# Reshaping a minibinder for a Streptomyces helix-turn-helix regulator

The starting design was a 93-residue minibinder that rested its first and third helices against a helix-turn-helix transcriptional regulator from Streptomyces.

Target sequence: MRLHGPAFKALRKAQGLSLRGLQDATGIDRRYLSQLERAEVDAIEAERADALAGALGVPTEAIAEGDPTVTAEAIEAPPIEMGDDELKRYTPEQIAERKWLPWTARKIRELAYARKIYAHRDGGRITLTREDIRRTSTLGAIEPFQGPAA

Starting binder: MKKKIAKILRRFFNYYNAFLYLIIYKAKKKGLPKKEAFKLASKLWKRFMKKLYKVLLKLAKGNPKAEKEVKKIFFRFMEFLYNYMFNKVKEVI

Predicted starting complex, target first:
Amino acid sequence: MRLHGPAFKALRKAQGLSLRGLQDATGIDRRYLSQLERAEVDAIEAERADALAGALGVPTEAIAEGDPTVTAEAIEAPPIEMGDDELKRYTPEQIAERKWLPWTARKIRELAYARKIYAHRDGGRITLTREDIRRTSTLGAIEPFQGPAA
Amino acid sequence: MKKKIAKILRRFFNYYNAFLYLIIYKAKKKGLPKKEAFKLASKLWKRFMKKLYKVLLKLAKGNPKAEKEVKKIFFRFMEFLYNYMFNKVKEVI
Repeated sequence: MRLHGPAFKALRKAQGLSLRGLQDATGIDRRYLSQLERAEVDAIEAERADALAGALGVPTEAIAEGDPTVTAEAIEAPPIEMGDDELKRYTPEQIAERKWLPWTARKIRELAYARKIYAHRDGGRITLTREDIRRTSTLGAIEPFQGPAA
Repeated sequence: MKKKIAKILRRFFNYYNAFLYLIIYKAKKKGLPKKEAFKLASKLWKRFMKKLYKVLLKLAKGNPKAEKEVKKIFFRFMEFLYNYMFNKVKEVI
């Protein structure tokens, strides 16, 4: 298998393990371990990789080189084509940059989490539809109106 | 430029994924609830995304078209990695 040397080194250091300590725990020569961390080794035996991962308290997948198709999908995916403006989602950054609301992206997000404006939350991400922006814009009207959050 | 961006994204994915596994396996061993494990993973995700953004903008410096493309790719990767984190916490915990 191919080990991701820099990630392996980062995990080792984060747990306070020296190369000598890891050598003592696994029986693997520390000079070889140093070569692994510098990405100077193309492949490692599965048994050795499992021993290293075990010493680090993680499964072997944690130190394996990631599947390049996972990141290629994030890069090569075409932009989402917005064929229906009613469904289009805008980020707080897009709204603030275009000055569609009178707040910074940070303030828009803060107000959305506080449920003081109209917005959508998808897996911890705040987005607004065109309708959300329109309805939020009307909340500032000064009339005999009391918001439901009061 | 795509090749350099892909290399940087793969590097960041591998680093984040390694620490994500460490966090969620420690959380599982301690019997922490999914919500607490998710909070820890999300905090790390935020730190990595801030650093990645700076690195990608630096790569595009001196080319306005490259900067626009970098920002678009960054937000796609940010969303991808968040979903990956969420699914991995559900799977392990």

Helix 1 laid Y15, A18, F19 and L22 over a largely nonpolar patch around target A10 and L11, while helix 3 followed the target from V70 to P79. Below, residues belong to the binder unless marked as the target's, and the best design at each stage is called the reference. All structures, gains, losses and ties are computed estimates, not measurements.

## A18F/Y25L

A18 sat against target L11, and Y25 against target P59. All told, the A18F/Y25L variant was predicted to bind more weakly. It could not be placed reliably, so contacts cannot explain the loss, although phenylalanine may have been too bulky for alanine's niche. The starting design remained the reference.

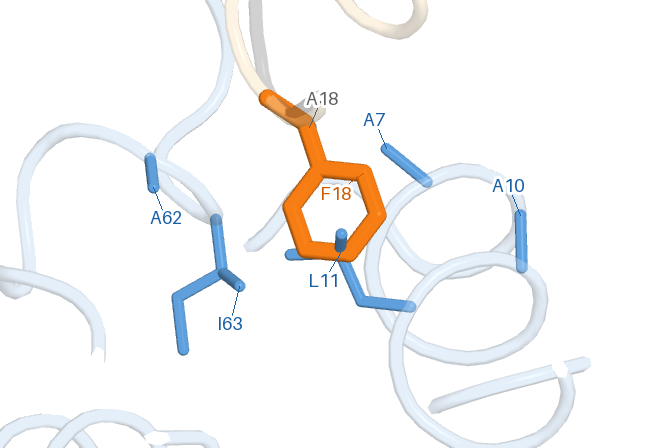
A18F overlaid on the earlier pose near target A7, L11 and A62, with the old side chain gray, the new one orange and target residues blue. The close-ups each come from a single predicted structure, whose polar contacts are dashed; the text follows the consensus of the predictions, so the two can differ.

## N14Q/E79L

N14 hydrogen-bonded to target H4 and the backbone of target G66, while E79 had no stable partner. The swaps seemed to leave predicted affinity intact. In a shifted pose, Q14 kept the backbone bond but only leaned on target H4, and L79 grazed target I80, W100 and S137. Neither swap was kept.

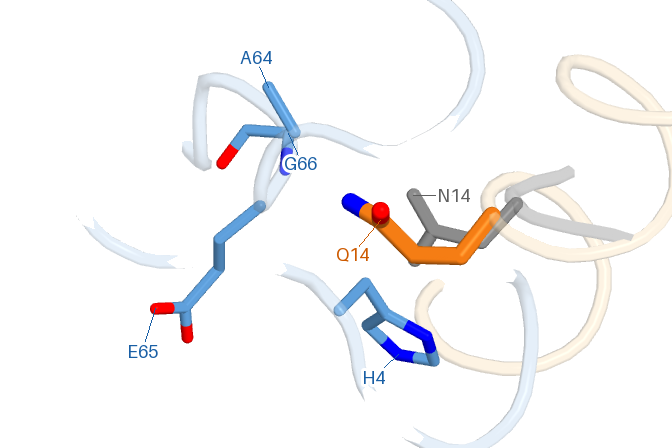
N14Q beside target H4 and G66, with the old binder overlaid on the new pose.

## F19Y/L22Y

F19 covered target A10, L11 and A14, and L22 met target L11, Q15 and V58. With both made tyrosine, the binder was expected to bind worse. No dependable pose emerged, but burying hydroxyl groups in this greasy patch could have been costly. The reference stood.

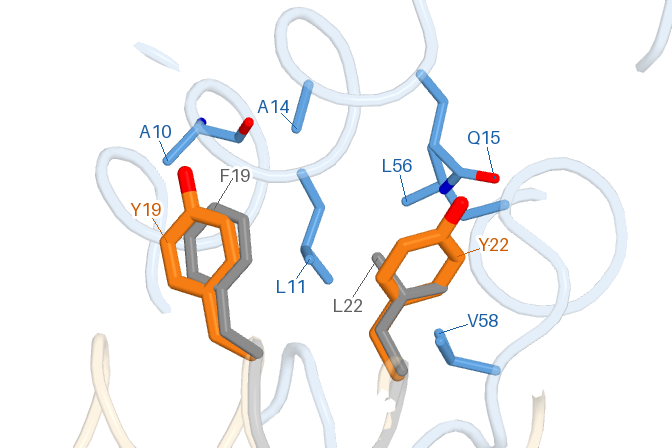
F19Y/L22Y overlaid on the earlier pose near target A10, L11, A14 and V58.

## K72R

K72, in helix 3, rested on target P79. Predicted binding with K72R improved. The pose shifted, and R72 hydrogen-bonded to the backbone of target I75 and A77. Arginine's broad guanidinium group can bridge neighbouring carbonyls, which probably suited this place where a target helix gives way to a loop. This design became the reference.

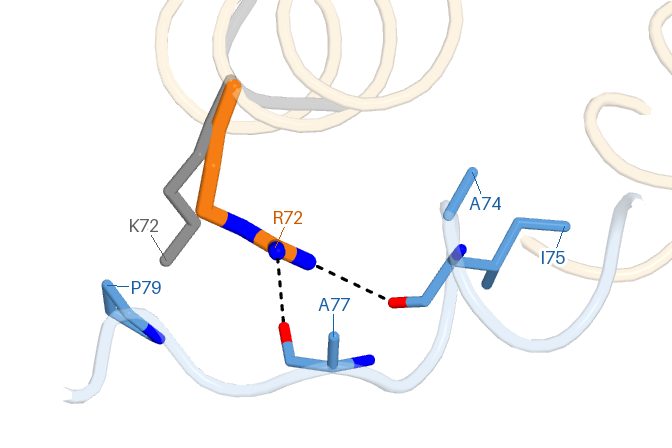
K72R near target I75, A77 and P79, with the old binder overlaid on the new pose.

## F75A/R76N

F75 only brushed target L139, while R76 lay against target A74 and A77. Overall, this variant bound more strongly in the prediction. The binder shifted again, with N76 hydrogen-bonding to the backbone of target A74 and A77, and A75 just reaching target I80. The short amide may have matched that backbone well, though the swaps were not tested separately. Both were carried forward.

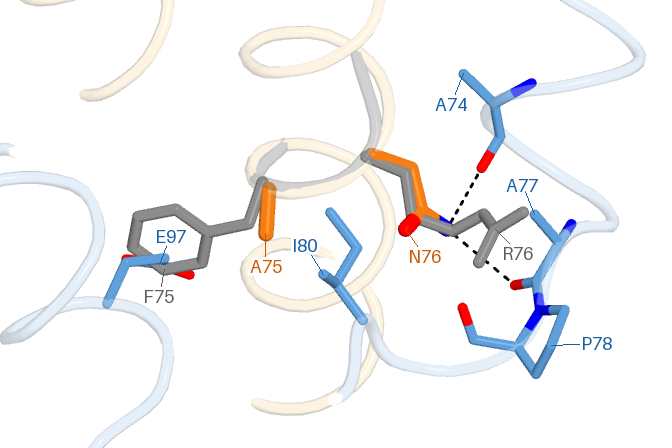
F75A/R76N near target A74, A77 and I80, with the old binder overlaid on the new pose.

## A18E/F74Y

A18 still faced target L11, and F74 had no lasting contact. A18E/F74Y appeared to diminish predicted affinity sharply. Without a trustworthy pose the cause is uncertain, but a carboxylate pressed against leucine would shed water without gaining a partner. Both swaps were dropped.

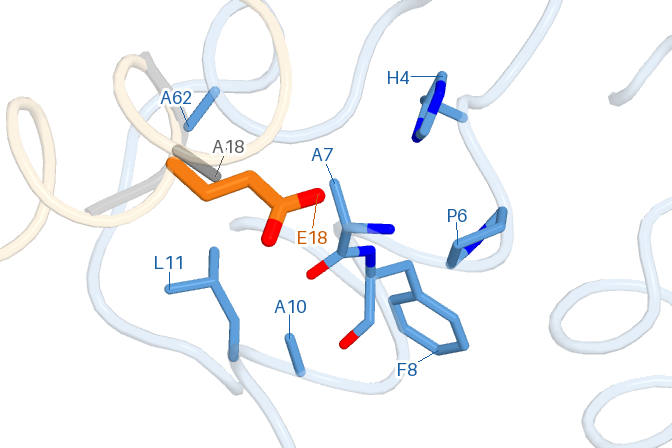
A18E overlaid on the earlier pose near target A7, A10, L11 and A62.

## R11D/Y15M

R11 had no regular partner, while Y15 covered target P6, A7 and A10. Given these swaps, the binder was expected to bind better. D11 hydrogen-bonded to target H4, and flexible M15 kept the tyrosine's contacts. Elsewhere, K2 gained a salt bridge to target E76. Pairing aspartate with histidine plausibly helped, but either swap could have contributed, and both entered the reference.

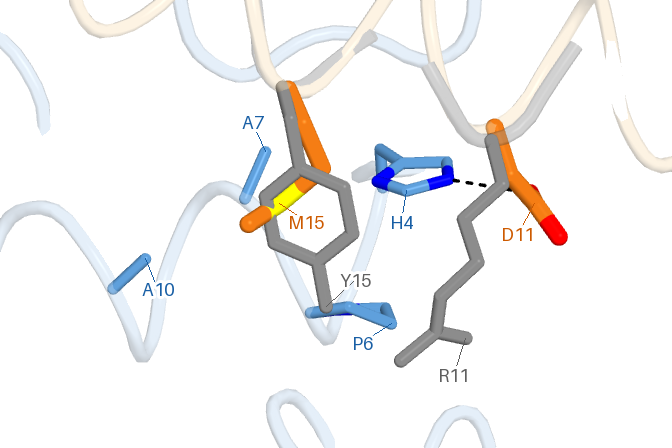
R11D/Y15M beside target H4, P6, A7 and A10.

## N14S

N14 touched target H4 and bonded to the backbone of target G66. Modelled binding with N14S improved. Serine preserved both interactions, and nearby R10 gained a salt bridge to target E65 and a backbone hydrogen bond to target G66. The benefit may therefore have been indirect, with serine letting R10 settle onto the loop. N14S was retained.

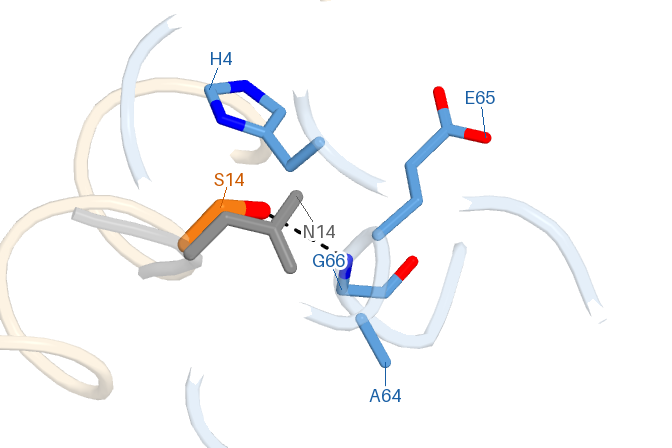
N14S beside target H4, E65 and G66.

## S14Q/Y21N

S14 held the backbone of target G66, and Y21 spread over target P59, E61 and A62. Taken together, the swaps gave a variant predicted to bind far more weakly. Q14 bonded instead to the backbone of target A64, R10 let go of target E65, and N21 met target V58, P59 and A62. Either the disturbed loop contacts or the missing aromatic ring could have been responsible. The reference was unchanged.

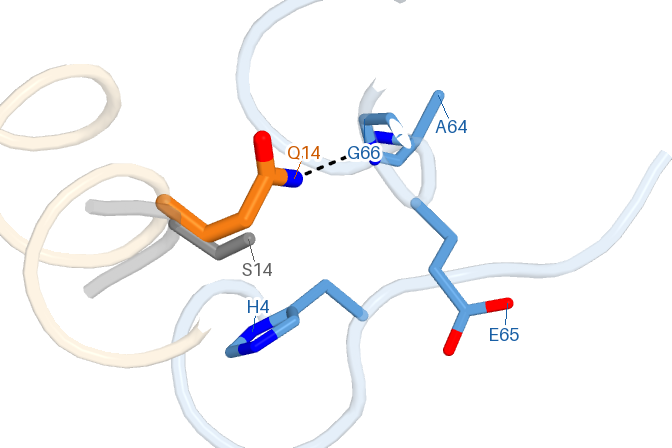
S14Q beside target H4, A64, E65 and G66.

## I5V/F80I

I5 touched target I75, and F80 touched target V70. I5V/F80I seemed to preserve computed affinity. V5 still reached target I75, while the binder's I80 moved to target E73 and A74. Smaller nonpolar groups apparently sufficed, but neither was adopted.

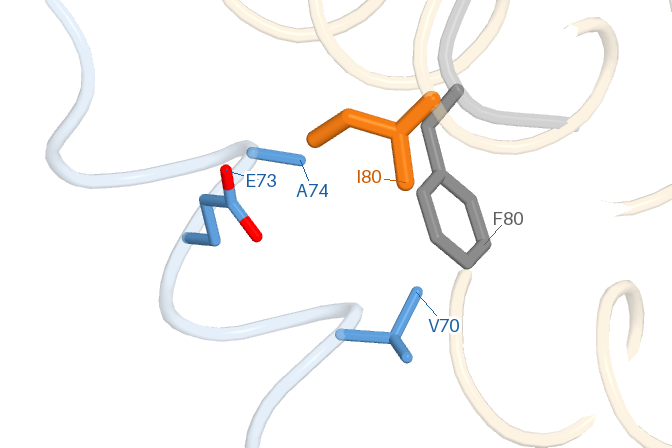
F80I near target V70, E73 and A74.

## K2R/F38I

K2 lay on target I75 and paired with target E76, while F38, in helix 2, skimmed target R125. With these swaps, the binder was expected to bind about equally well. R2 reproduced lysine's contacts and I38 found no consistent partner, suggesting that little of importance had changed. The reference stayed.

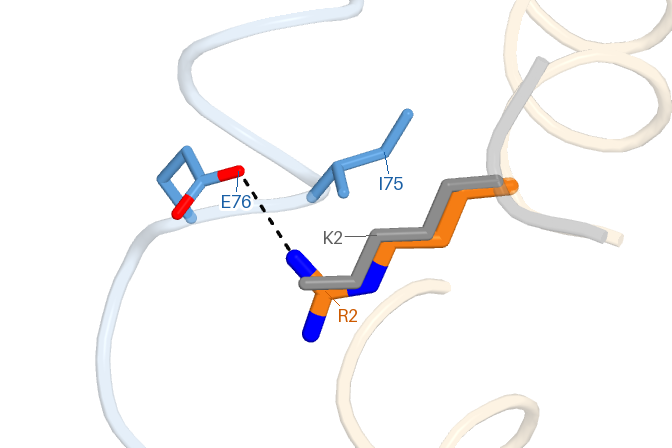
K2R beside target I75 and E76.

## Y25M

Y25 leaned on target P59. Predicted binding with Y25M held. Methionine covered the same proline, so this contact probably needed nonpolar surface more than a ring or hydroxyl. Tyrosine remained in the reference.

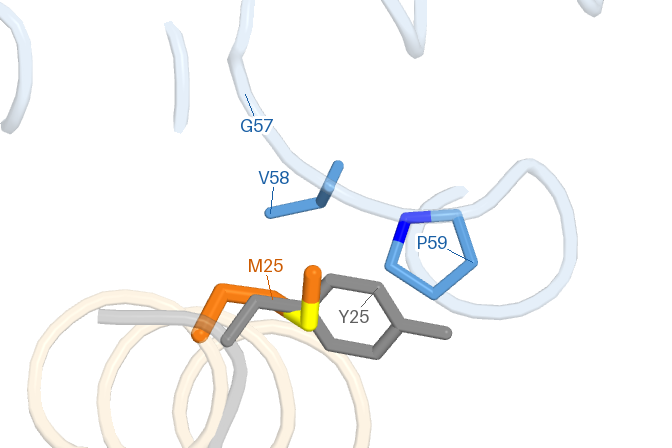
Y25M beside target G57, V58 and P59.

## A6Y/K26R

A6 lightly touched target T71 and I75, and K26 scarcely reached target Q15. All told, this variant was computed to bind much more weakly. Yet Y6 nestled against target T71, A72 and I75 and hydrogen-bonded to target E76, while R26 bonded to target Q15 and the backbone of target A14. Losses elsewhere, including R72's contact with target P78, do not clearly explain so large a drop. The design was set aside.

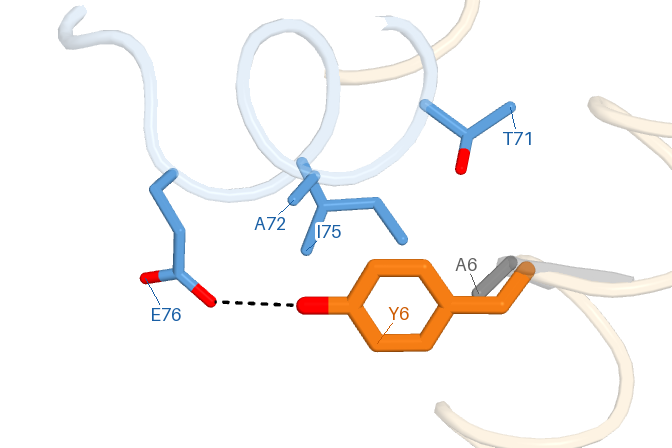
A6Y near target T71, A72, I75 and E76.

## M15E/F19Y

M15 covered target H4, P6 and A7, and F19 met target A10. The pair seemed to reduce predicted affinity greatly. E15 still touched target P6 and A7, and Y19 target A10, so the likely cost was placing polar groups on nonpolar surface. R10 also lost its bond to target G66. Neither swap was kept.

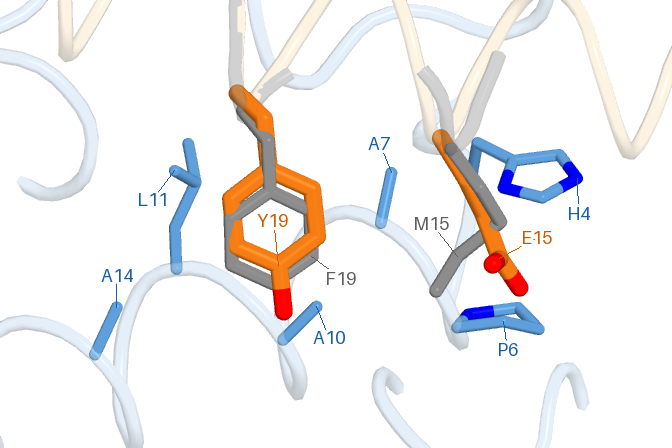
M15E/F19Y near target H4, P6, A7 and A10.

## F80I

F80, resting on target V70, was now swapped alone. With F80I, the binder was expected to bind about as well as before. Isoleucine again moved to target E73 and A74, indicating that the ring was dispensable. K2's salt bridge to target E76 disappeared at no evident cost. The reference kept F80.

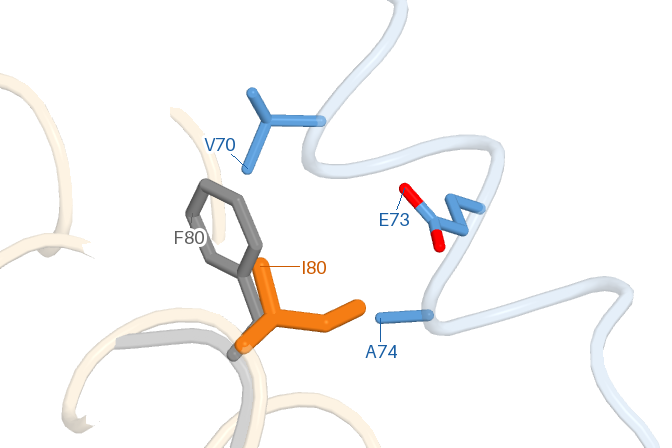
F80I beside target V70, E73 and A74.

## S14H/F80V

S14 contacted target H4 and G66, and F80 contacted target V70. Computed binding with S14H/F80V held steady. H14 kept the backbone bond to target G66 and extended over target E65 and P68, while V80 touched target V70 and E73. R10 lost target G66 but retained its salt bridge, perhaps explaining why a larger residue was tolerated at position 14. The reference stood.

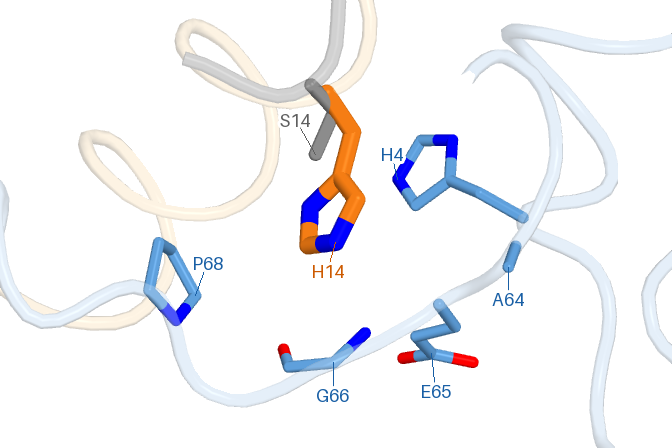
S14H beside target H4, E65, G66 and P68.

## D11Q

D11 hydrogen-bonded to target H4. On balance, the D11Q variant was predicted to bind far more weakly. Q11 still bonded to the histidine, but the salt bridges from R10 to target E65 and from K2 to target E76 were lost. Aspartate's charge or shorter reach therefore seemed to matter beyond the hydrogen bond itself. D11 stayed.

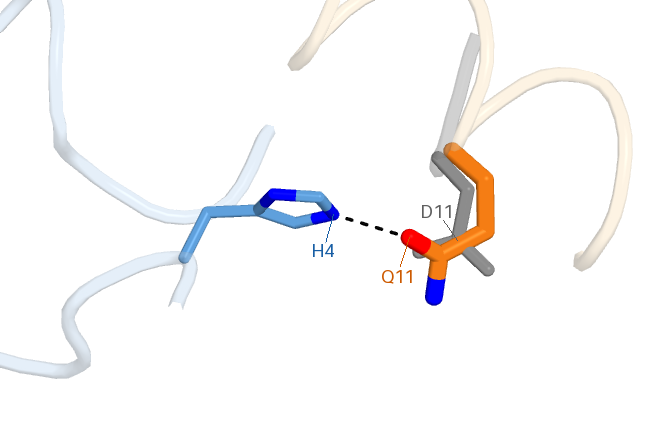
D11Q beside target H4.

## The design carrying R11D/N14S/Y15M/K72R/F75A/R76N

The best design was the reference established by N14S. It had a confidently modelled interface and was predicted to bind far better than the start.

Final binder: MKKKIAKILRDFFSMYNAFLYLIIYKAKKKGLPKKEAFKLASKLWKRFMKKLYKVLLKLAKGNPKAEKEVKRIFANFMEFLYNYMFNKVKEVI

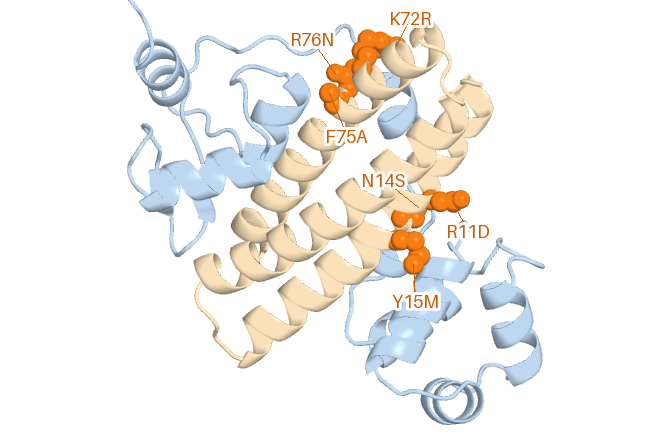
The final complex, with the target pale blue, the binder pale orange and side chains that differ from the start as orange spheres.

## What this target wants from a binder

Along helix 1, the predictions favor a nonpolar face against target P6, A7, A10 and L11: methionine at 15, alanine at 18, phenylalanine at 19 and leucine at 22, with Y21 covering target P59 nearby. Beside that face they favor a polar cluster, with D11 on target H4, R10 paired with target E65, and a residue at 14 that bonds to the backbone of target G66. Serine served there, and histidine was tolerated.

On helix 3, they favor hydrogen-bond donors for the target backbone from A74 to P78, namely arginine at 72 and asparagine at 76, the latter tested only alongside alanine at 75. Positions 2, 5 and 80 accepted chemically similar replacements, and position 25 accepted methionine.

The predictions discourage bulk at 18, charges or added hydroxyls on the nonpolar face, and loss of the ring at 21, although each warning comes from paired swaps. They also disfavor glutamine at 11 and enlarging positions 6 and 26 together, where new contacts came with much weaker predicted binding.